# Side-chain replacements in a minibinder against a DinB family protein

The site on this DinB family protein from Paludibaculum posed a problem of mixed chemistry. Aromatic and aliphatic side chains on its helices lay beside acids, bases and polar loops, so a binder had to cover nonpolar surface without stranding groups that need hydrogen bonds. Nothing here was measured: all structures and effects are computational predictions.

Target sequence: MTAKNTEKQAIAVILTNRLAESGEKLAALAREYPEGKFETVPAAGTRTFGDVLRHVAFWNLYLAETVRGKKADGSANELPKSQYGTKTLAIRGLTESTSDAVAALRDLNGGLDAEKAAQAQGIVEHICEHYGQLAVYARLAGVVPPASRS

Starting binder, 74 residues: SSSDLSPEELAARNRRLIRLLRRELRRLEASGTASRFLIFFLRKALRDAREALASGTDSGMTEEAVERIVRNFW

Co-folded model of the target and the binder:
Amino acid sequence: MTAKNTEKQAIAVILTNRLAESGEKLAALAREYPEGKFETVPAAGTRTFGDVLRHVAFWNLYLAETVRGKKADGSANELPKSQYGTKTLAIRGLTESTSDAVAALRDLNGGLDAEKAAQAQGIVEHICEHYGQLAVYARLAGVVPPASRS
Amino acid sequence: SSSDLSPEELAARNRRLIRLLRRELRRLEASGTASRFLIFFLRKALRDAREALASGTDSGMTEEAVERIVRNFW
Repeated sequence: MTAKNTEKQAIAVILTNRLAESGEKLAALAREYPEGKFETVPAAGTRTFGDVLRHVAFWNLYLAETVRGKKADGSANELPKSQYGTKTLAIRGLTESTSDAVAALRDLNGGLDAEKAAQAQGIVEHICEHYGQLAVYARLAGVVPPASRS
Repeated sequence: SSSDLSPEELAARNRRLIRLLRRELRRLEASGTASRFLIFFLRKALRDAREALASGTDSGMTEEAVERIVRNFW
């Protein structure tokens, strides 16, 4: 038993909670975004709302696999639209992939090393960057994000 | 081979992939604007490609996939 092991457990808890919270915050926003706009390109050269969710979900699953020590394939960059092509399916992809990544981090049970911590932090950052993007999409569509309501 | 590539052709493909990954990493790191996770992903892809070259195996990554990911990560 060492102070280093206690620090690893605390860092793992913080990162796991941030991953769960940021994923839930994005899912809550996504549920309020208009279904009719979900697959519409809002500006030239940008992803649709649905494509952003498929993209975030893909990298959540990538994190889950790499944390488990598996060889993850990053080549697709997005979940396939053929399987996640509606608002309901894209949101399910987001929530299930978030839960899977959270489970992978929790299953480490204190085995979080610096590389895995950096990966987890990077994915939390990725979710938050896209949340900011999608919060603007929502406001342009006349929706105040749930997390921004007074 | 499942890839239908000679050992020499596979090595050449792995070397091209390594060159692409090194070039993109230098560019993105120098810019100071790239996602930290994108940098992590590309560094891991580079390690995997170097191991594949050394062992005479397929890295599982293509130049097209790398270019697509770099272009469309955000």

Initially, binder helix 2 laid F37 and F41 against target W59 and Y62, while K44 touched target T66 and binder R47 paired with target E115. Helix 3 ran along the target loop at S75 and N77, placing F73 against target W59 and H126. Every replacement was made in the binder and compared with the baseline, the best design up to that round.

## Round 1: R36S

The R36S variant showed essentially unchanged predicted binding. The helix 2 arginine had only grazed target E125, whereas serine hydrogen-bonded to it. Binder F73 lost its packing on target W59, perhaps offsetting that bond, and the baseline stood.

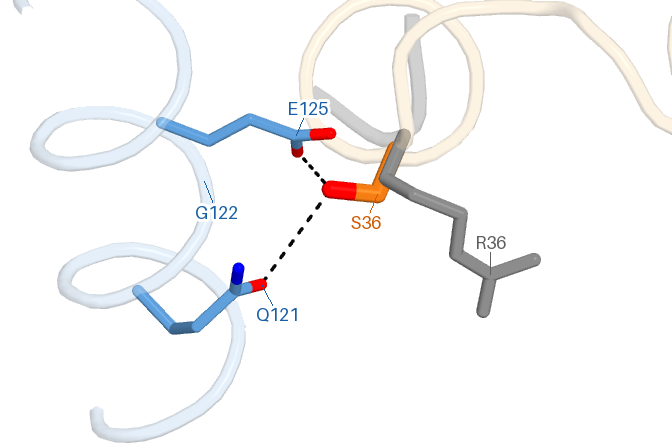
R36S near target Q121, G122 and E125, with the old side chain gray, the new one orange and target residues blue. Only one of the repeated predictions is pictured each time, with dashes for its possible hydrogen bonds; the text follows the consensus of the predictions, so the two can differ.

## Round 2: K44L and F73E

For K44L with F73E, the predicted result was a loss relative to the baseline. The variant could not be placed reliably, so its contacts were unknown. Putting a charge where F73 had covered target W59 and H126 may have been costly, but K44L could also have contributed. Neither was kept.

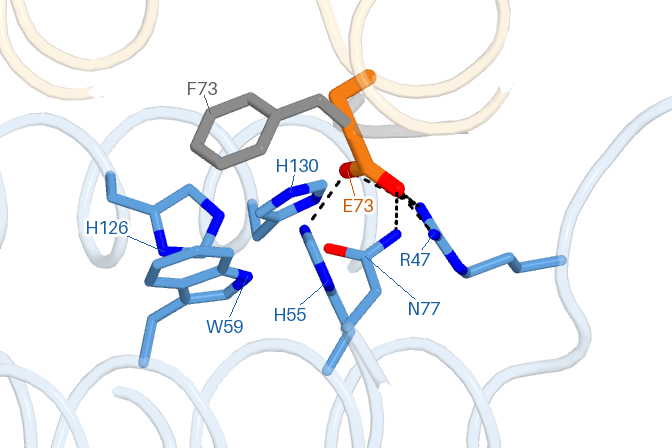
F73E with target R47, H55, W59, N77, H126 and H130.

## Round 3: L10I

For modelled binding, L10I was neutral. Neither isomer made a lasting target contact from helix 1. Binder I69 lost its packing on target S75 without evident cost, and leucine stayed.

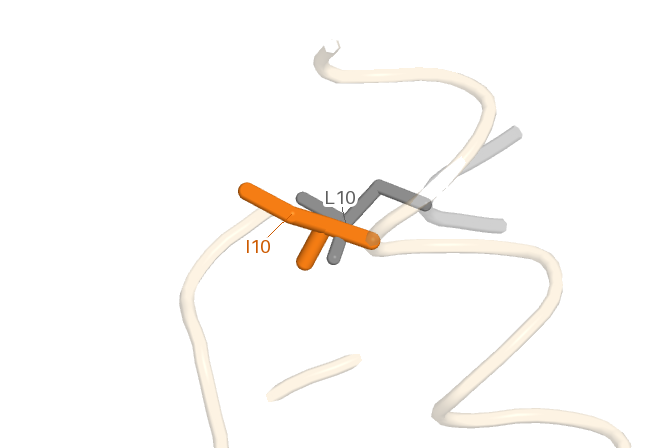
L10I, with no target residue near enough to draw.

## Round 4: K44R and N72R

In the models, K44R with N72R was a gain for binding. R44 still packed on target T66 and added a salt bridge to target E115. On helix 3, R72 gave up the backbone hydrogen bond to target N77, kept that to target R47 and bonded to the backbone of target G45. It also lay against target R47, bringing like charges together. The new bonds may have outweighed that repulsion, and the pair entered the baseline.

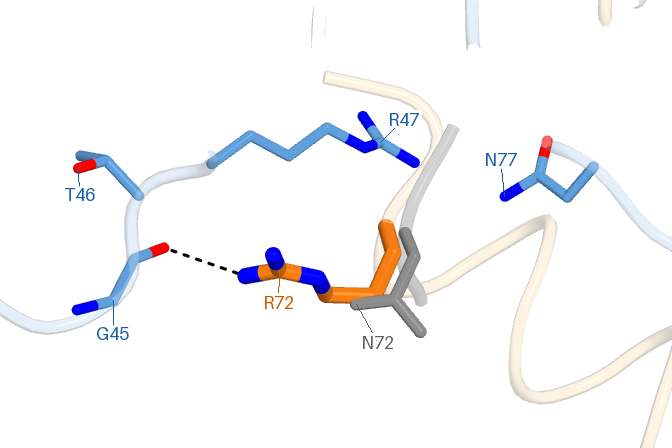
N72R with target G45, T46, R47 and N77.

## Round 5: F37Y and F40P

The F37Y and F40P variant showed reduced predicted binding. Y37 hydrogen-bonded to target W59 and reached H126, but left target Y62 and I123. P40 added target Q119 to the A118 contact that phenylalanine had made. The binder shifted, and its M61 and I69 lost contacts with the target loop. Proline, lacking an amide hydrogen, may have distorted helix 2, although it was not tested alone. Both were discarded.

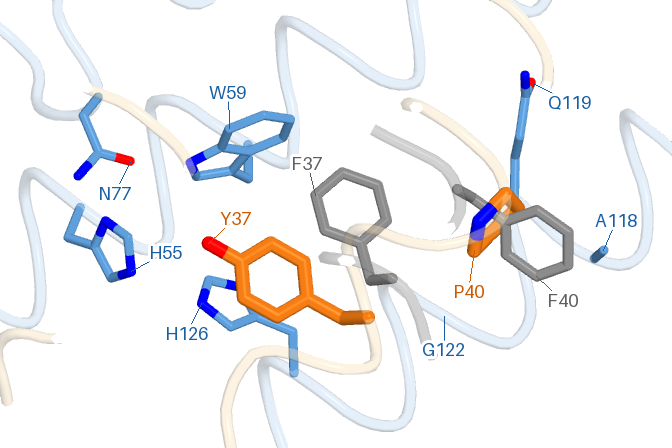
F37Y and F40P with target H55, W59, N77, A118, Q119, G122 and H126.

## Round 6: F37L and R72D

With F37L and R72D, computed binding improved on the baseline. The smaller L37 kept target W59 and I123, trading Y62 and G122 for H126. D72 removed the positive charge beside target R47 and restored the backbone bond to target N77. Either better fit or relief of repulsion could explain the gain, which came although binder R44 lost its salt bridge. Both were carried forward.

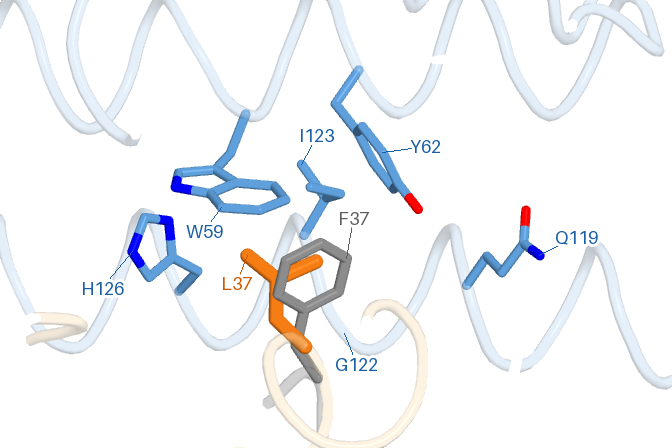
F37L with target W59, Y62, Q119, G122, I123 and H126.

## Round 7: F73N

For predicted binding, F73N was strongly detrimental. Phenylalanine had packed on target W59 and H126, with its backbone bonded to target R47, H55 and N77; asparagine held no stable contact. Binder W74 also left target R47, E129 and H130 for W59. The ring apparently anchored the end of helix 3 in this design, and it was retained.

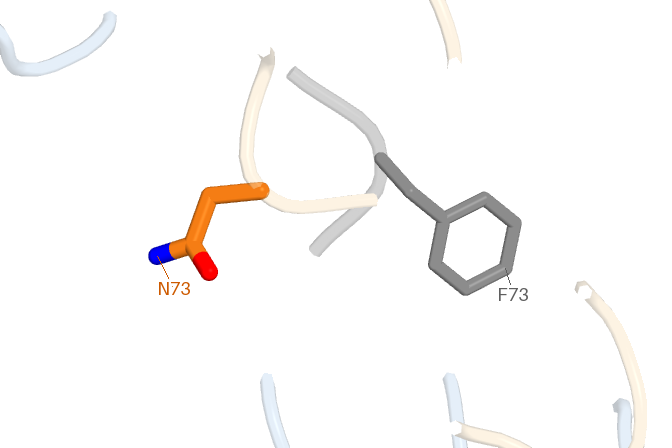
F73N, with the old binder laid onto the new pose and no target residue near enough to draw.

## Round 8: R47H

By the calculations, R47H made little difference to binding. The binder's helix 2 arginine had formed a salt bridge with target E115, while the shorter, mostly uncharged histidine found no regular partner. The bridge therefore seemed to contribute little. The baseline kept arginine.

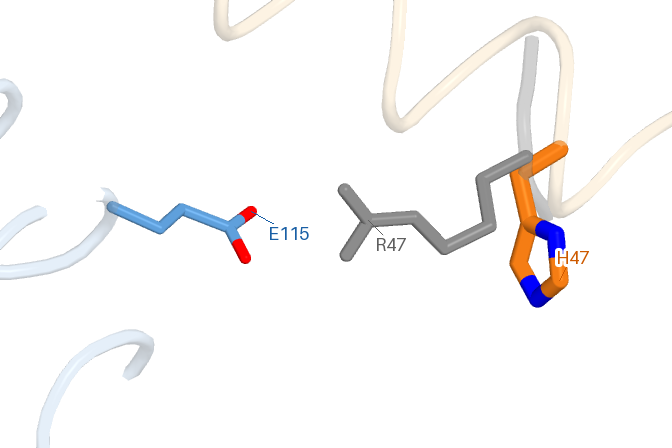
Binder R47H with target E115.

## Round 9: L28A, R36S, R44Q and A45E

The variant carrying L28A, R36S, R44Q and A45E showed improved predicted binding. Position 28, in helix 1, stayed out of contact, and S36 again bonded to target E125. Q44 lost the arginine's bond to the backbone of target K70 but packed on target Y62 as well as T66. E45 hydrogen-bonded to target Y62, which alanine could not do. Binder M61, A65 and I69 gained packing on the target loop, while F73 lost target N77 and H126. All four replacements joined the baseline, their separate shares unresolved.

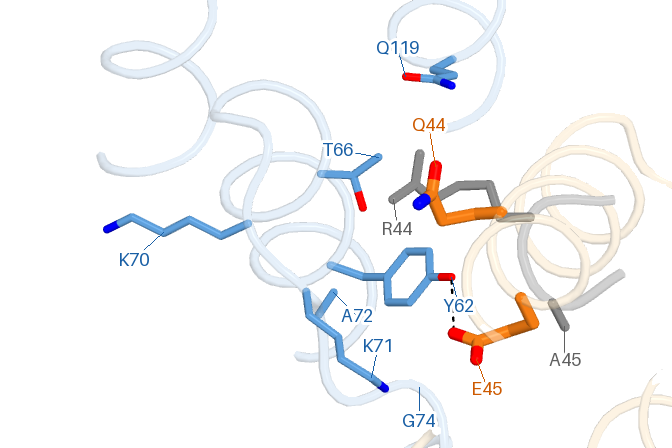
R44Q and A45E with target Y62, T66, K70, K71, A72, G74 and Q119.

## Round 10: S36R

For the S36R reversion, the modelled result was a large loss against the baseline. Arginine only brushed target Q121, G122 and E125, giving up the serine's hydrogen bond, and binder Q44, E45 and M61 lost contacts too. Since the opposite exchange had been neutral in round 1, the preference for a small side chain probably depended on the intervening replacements. Serine stayed.

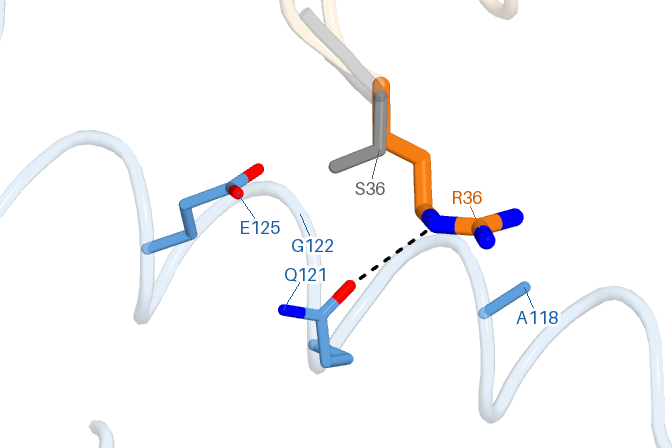
S36R with target A118, Q121, G122 and E125.

## Round 11: E45L

For computed binding, E45L was highly unfavorable. Leucine could not reproduce the hydrogen bond to target Y62 and found no consistent packing instead. Binder Q44, R47 and S59 also lost contacts, suggesting that the glutamate helped position helix 2. It was retained.

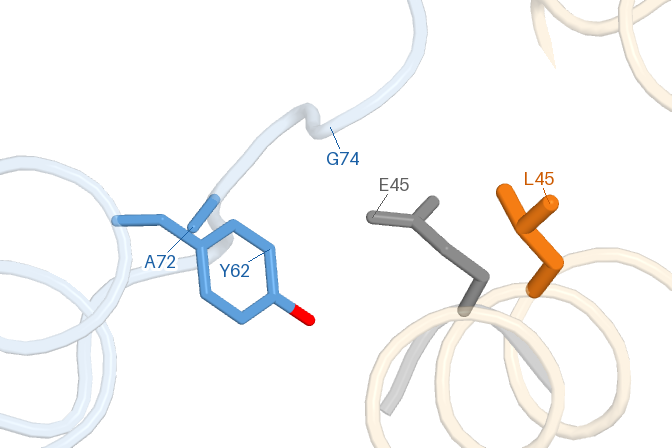
E45L with target Y62, A72 and G74.

## Round 12: D48N

On the modelled evidence, D48N was a gain for binding. Aspartate had scarcely reached target K71, whereas asparagine packed against it. Binder R68, I69 and F73 also gained contacts along the target loop. Removing an acid near a lysine would not ordinarily help, so better seating seemed a likelier cause than charge. N48 entered the baseline.

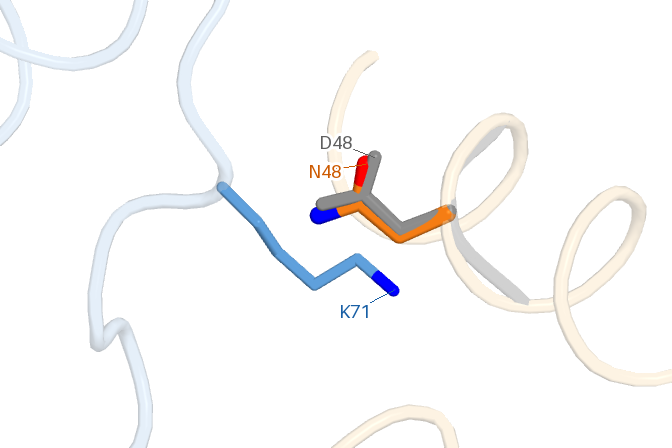
D48N with target K71.

## Round 13: D72E

The D72E variant showed reduced predicted binding. Both acids made the same backbone bonds to target R47 and N77, although binder I69 lost its packing on target A76. These contacts did little to explain the cost of an extra methylene. Aspartate remained.

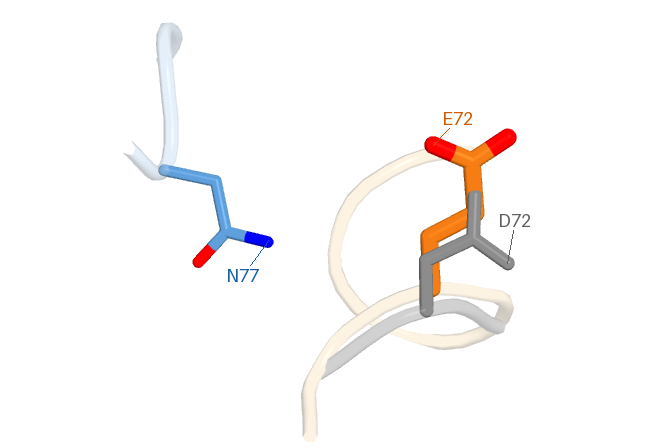
D72E with target N77.

## Round 14: F73N

When F73N was tried on this baseline, the predicted result was a gain. The ring's packing on target W59 and the backbone bonds to target H55 and N77 gave way to hydrogen bonds from asparagine to those same polar residues. Binder D72 formed a salt bridge with target R47, and S36 added a bond to target Q121.

The same replacement had been very costly in round 7. Since then the ring had lost target H126 and helix 2 had acquired new bonds, which may have made an aromatic anchor dispensable. N73 was adopted.

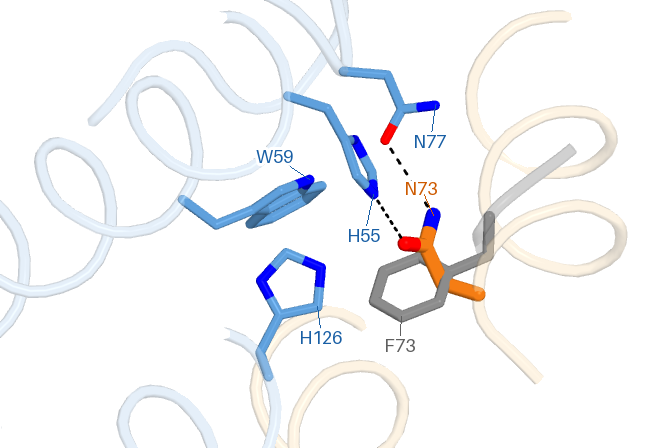
F73N with target H55, W59, N77 and H126.

## Round 15: F40Y, S59N, A65I and R68K

For modelled binding, F40Y, S59N, A65I and R68K together were strongly detrimental. F40 had spanned target Y62, L63, T66, Q119 and I123, whereas Y40 touched only E115 and Q119, perhaps because its hydroxyl suited that largely nonpolar patch poorly. In the binder loop, N59 lost the backbone bond to target K71. On helix 3, I65 still packed on target S75, but K68 lost the arginine's bond to that residue's backbone. No single cause could be isolated, and none of the four was kept.

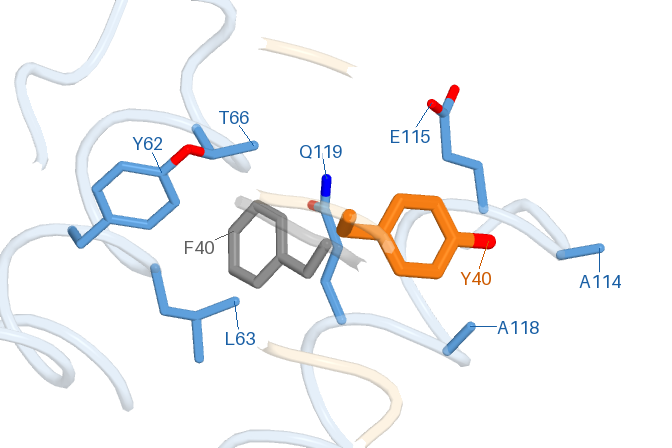
F40Y with target Y62, L63, T66, A114, E115, A118 and Q119.

## Round 16: L37I and E45W

In the models, L37I with E45W was a large loss for binding. No reliable arrangement of the complex emerged. Tryptophan removed the carboxylate that had bonded to target Y62, echoing round 11, while the β-branched isoleucine may have fitted less well against target W59 and H126. The baseline stood.

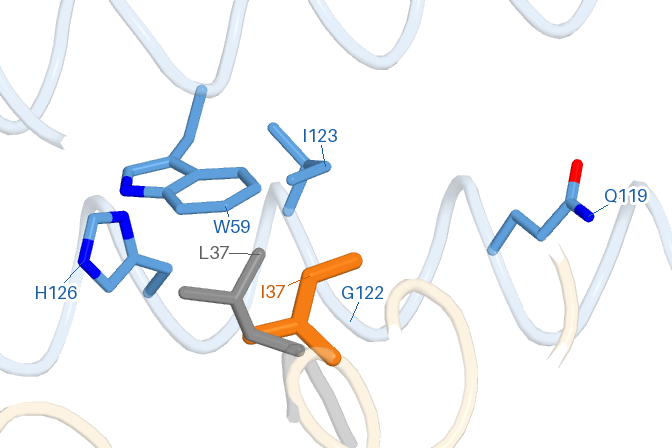
L37I, with the variant laid onto the earlier design's pose, beside target W59, Q119, G122, I123 and H126.

## Round 17: L37Q and I69H

The L37Q and I69H variant showed greatly reduced predicted binding. Q37 kept target W59 and H126 and added I123. H69 kept target W59 and N77 and bonded to the backbone of target G74 and A76, but binder positions 61, 65 and 69 all left target S75. Burying polar groups beside the tryptophan may have cost more than the new bonds returned. Both were discarded.

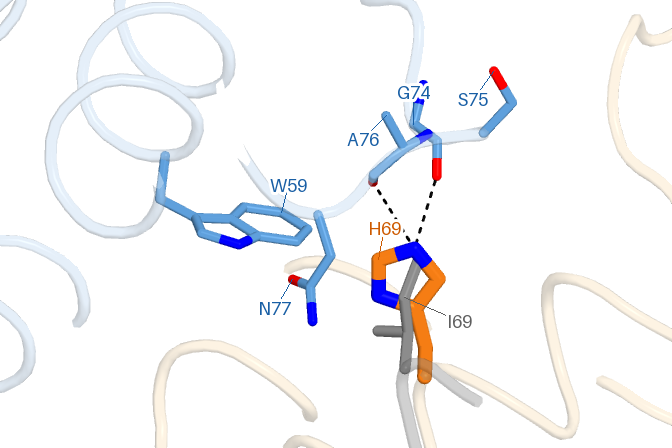
I69H with target W59, G74, S75, A76 and N77.

## Round 18: Q44R and D72N

For Q44R with D72N, the computed result was a large loss relative to the baseline. R44 kept target Y62 and T66 and regained the backbone bond to target K70. N72 reduced the salt bridge with target R47 to a hydrogen bond and lost target N77, while binder F40 and M61 shed some packing. The missing charge pair was a plausible cause, though not an isolated one. Neither replacement was kept.

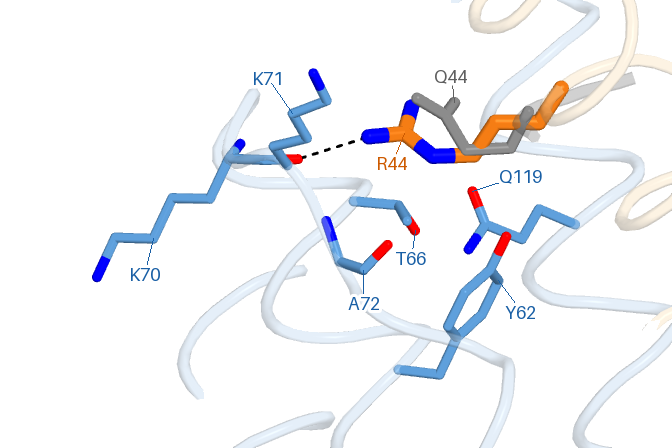
Q44R with target Y62, T66, K70, K71, A72 and Q119.

## The resulting design

The best design was that of round 14, carrying L28A, R36S, F37L, K44Q, A45E, D48N, N72D and F73N. It was predicted to bind far better than the start, with a confidently modelled interface.

Final binder: SSSDLSPEELAARNRRLIRLLRRELRRAEASGTASSLLIFFLRQELRNAREALASGTDSGMTEEAVERIVRDNW

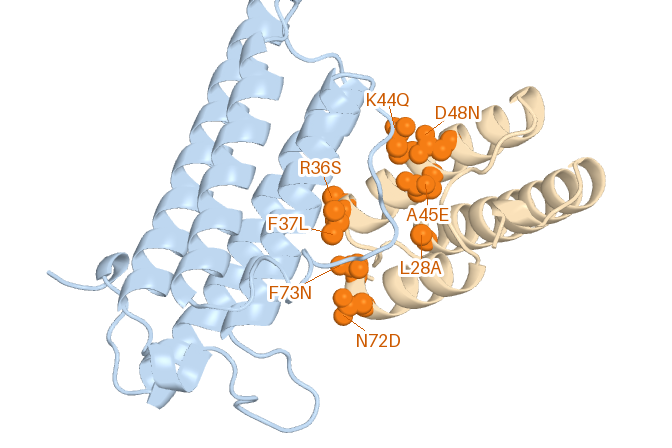
The whole final complex, with the target pale blue, the binder pale orange and side chains that differ from the start as orange spheres.

## What the target asked of a binder

The predictions favored a nonpolar center, with binder L37, F41 and I69 on target W59 and F40 across the patch around target L63 and I123. Around it they favored well-placed polar groups: a small hydroxyl at binder position 36 for target Q121 and E125, glutamate at 45 for target Y62, and a neutral amide at 48 against target K71. Binder Q44 packed on target Y62 and T66, and M61, A65 and R68 held the target loop at S75, although none of these was tested alone. Position 72 did best with aspartate facing target R47. Asparagine at 73, bonding to target H55 and N77, was preferred to phenylalanine only after helix 2 had been remodelled.

In the later designs, the predictions disfavored arginine at binder position 36, hydrophobic residues at 45 and a longer acid at 72. Proline or tyrosine at 40, polar residues at 37 and 69, and loss of the charge at 72 also warranted caution, although that evidence came from combined replacements.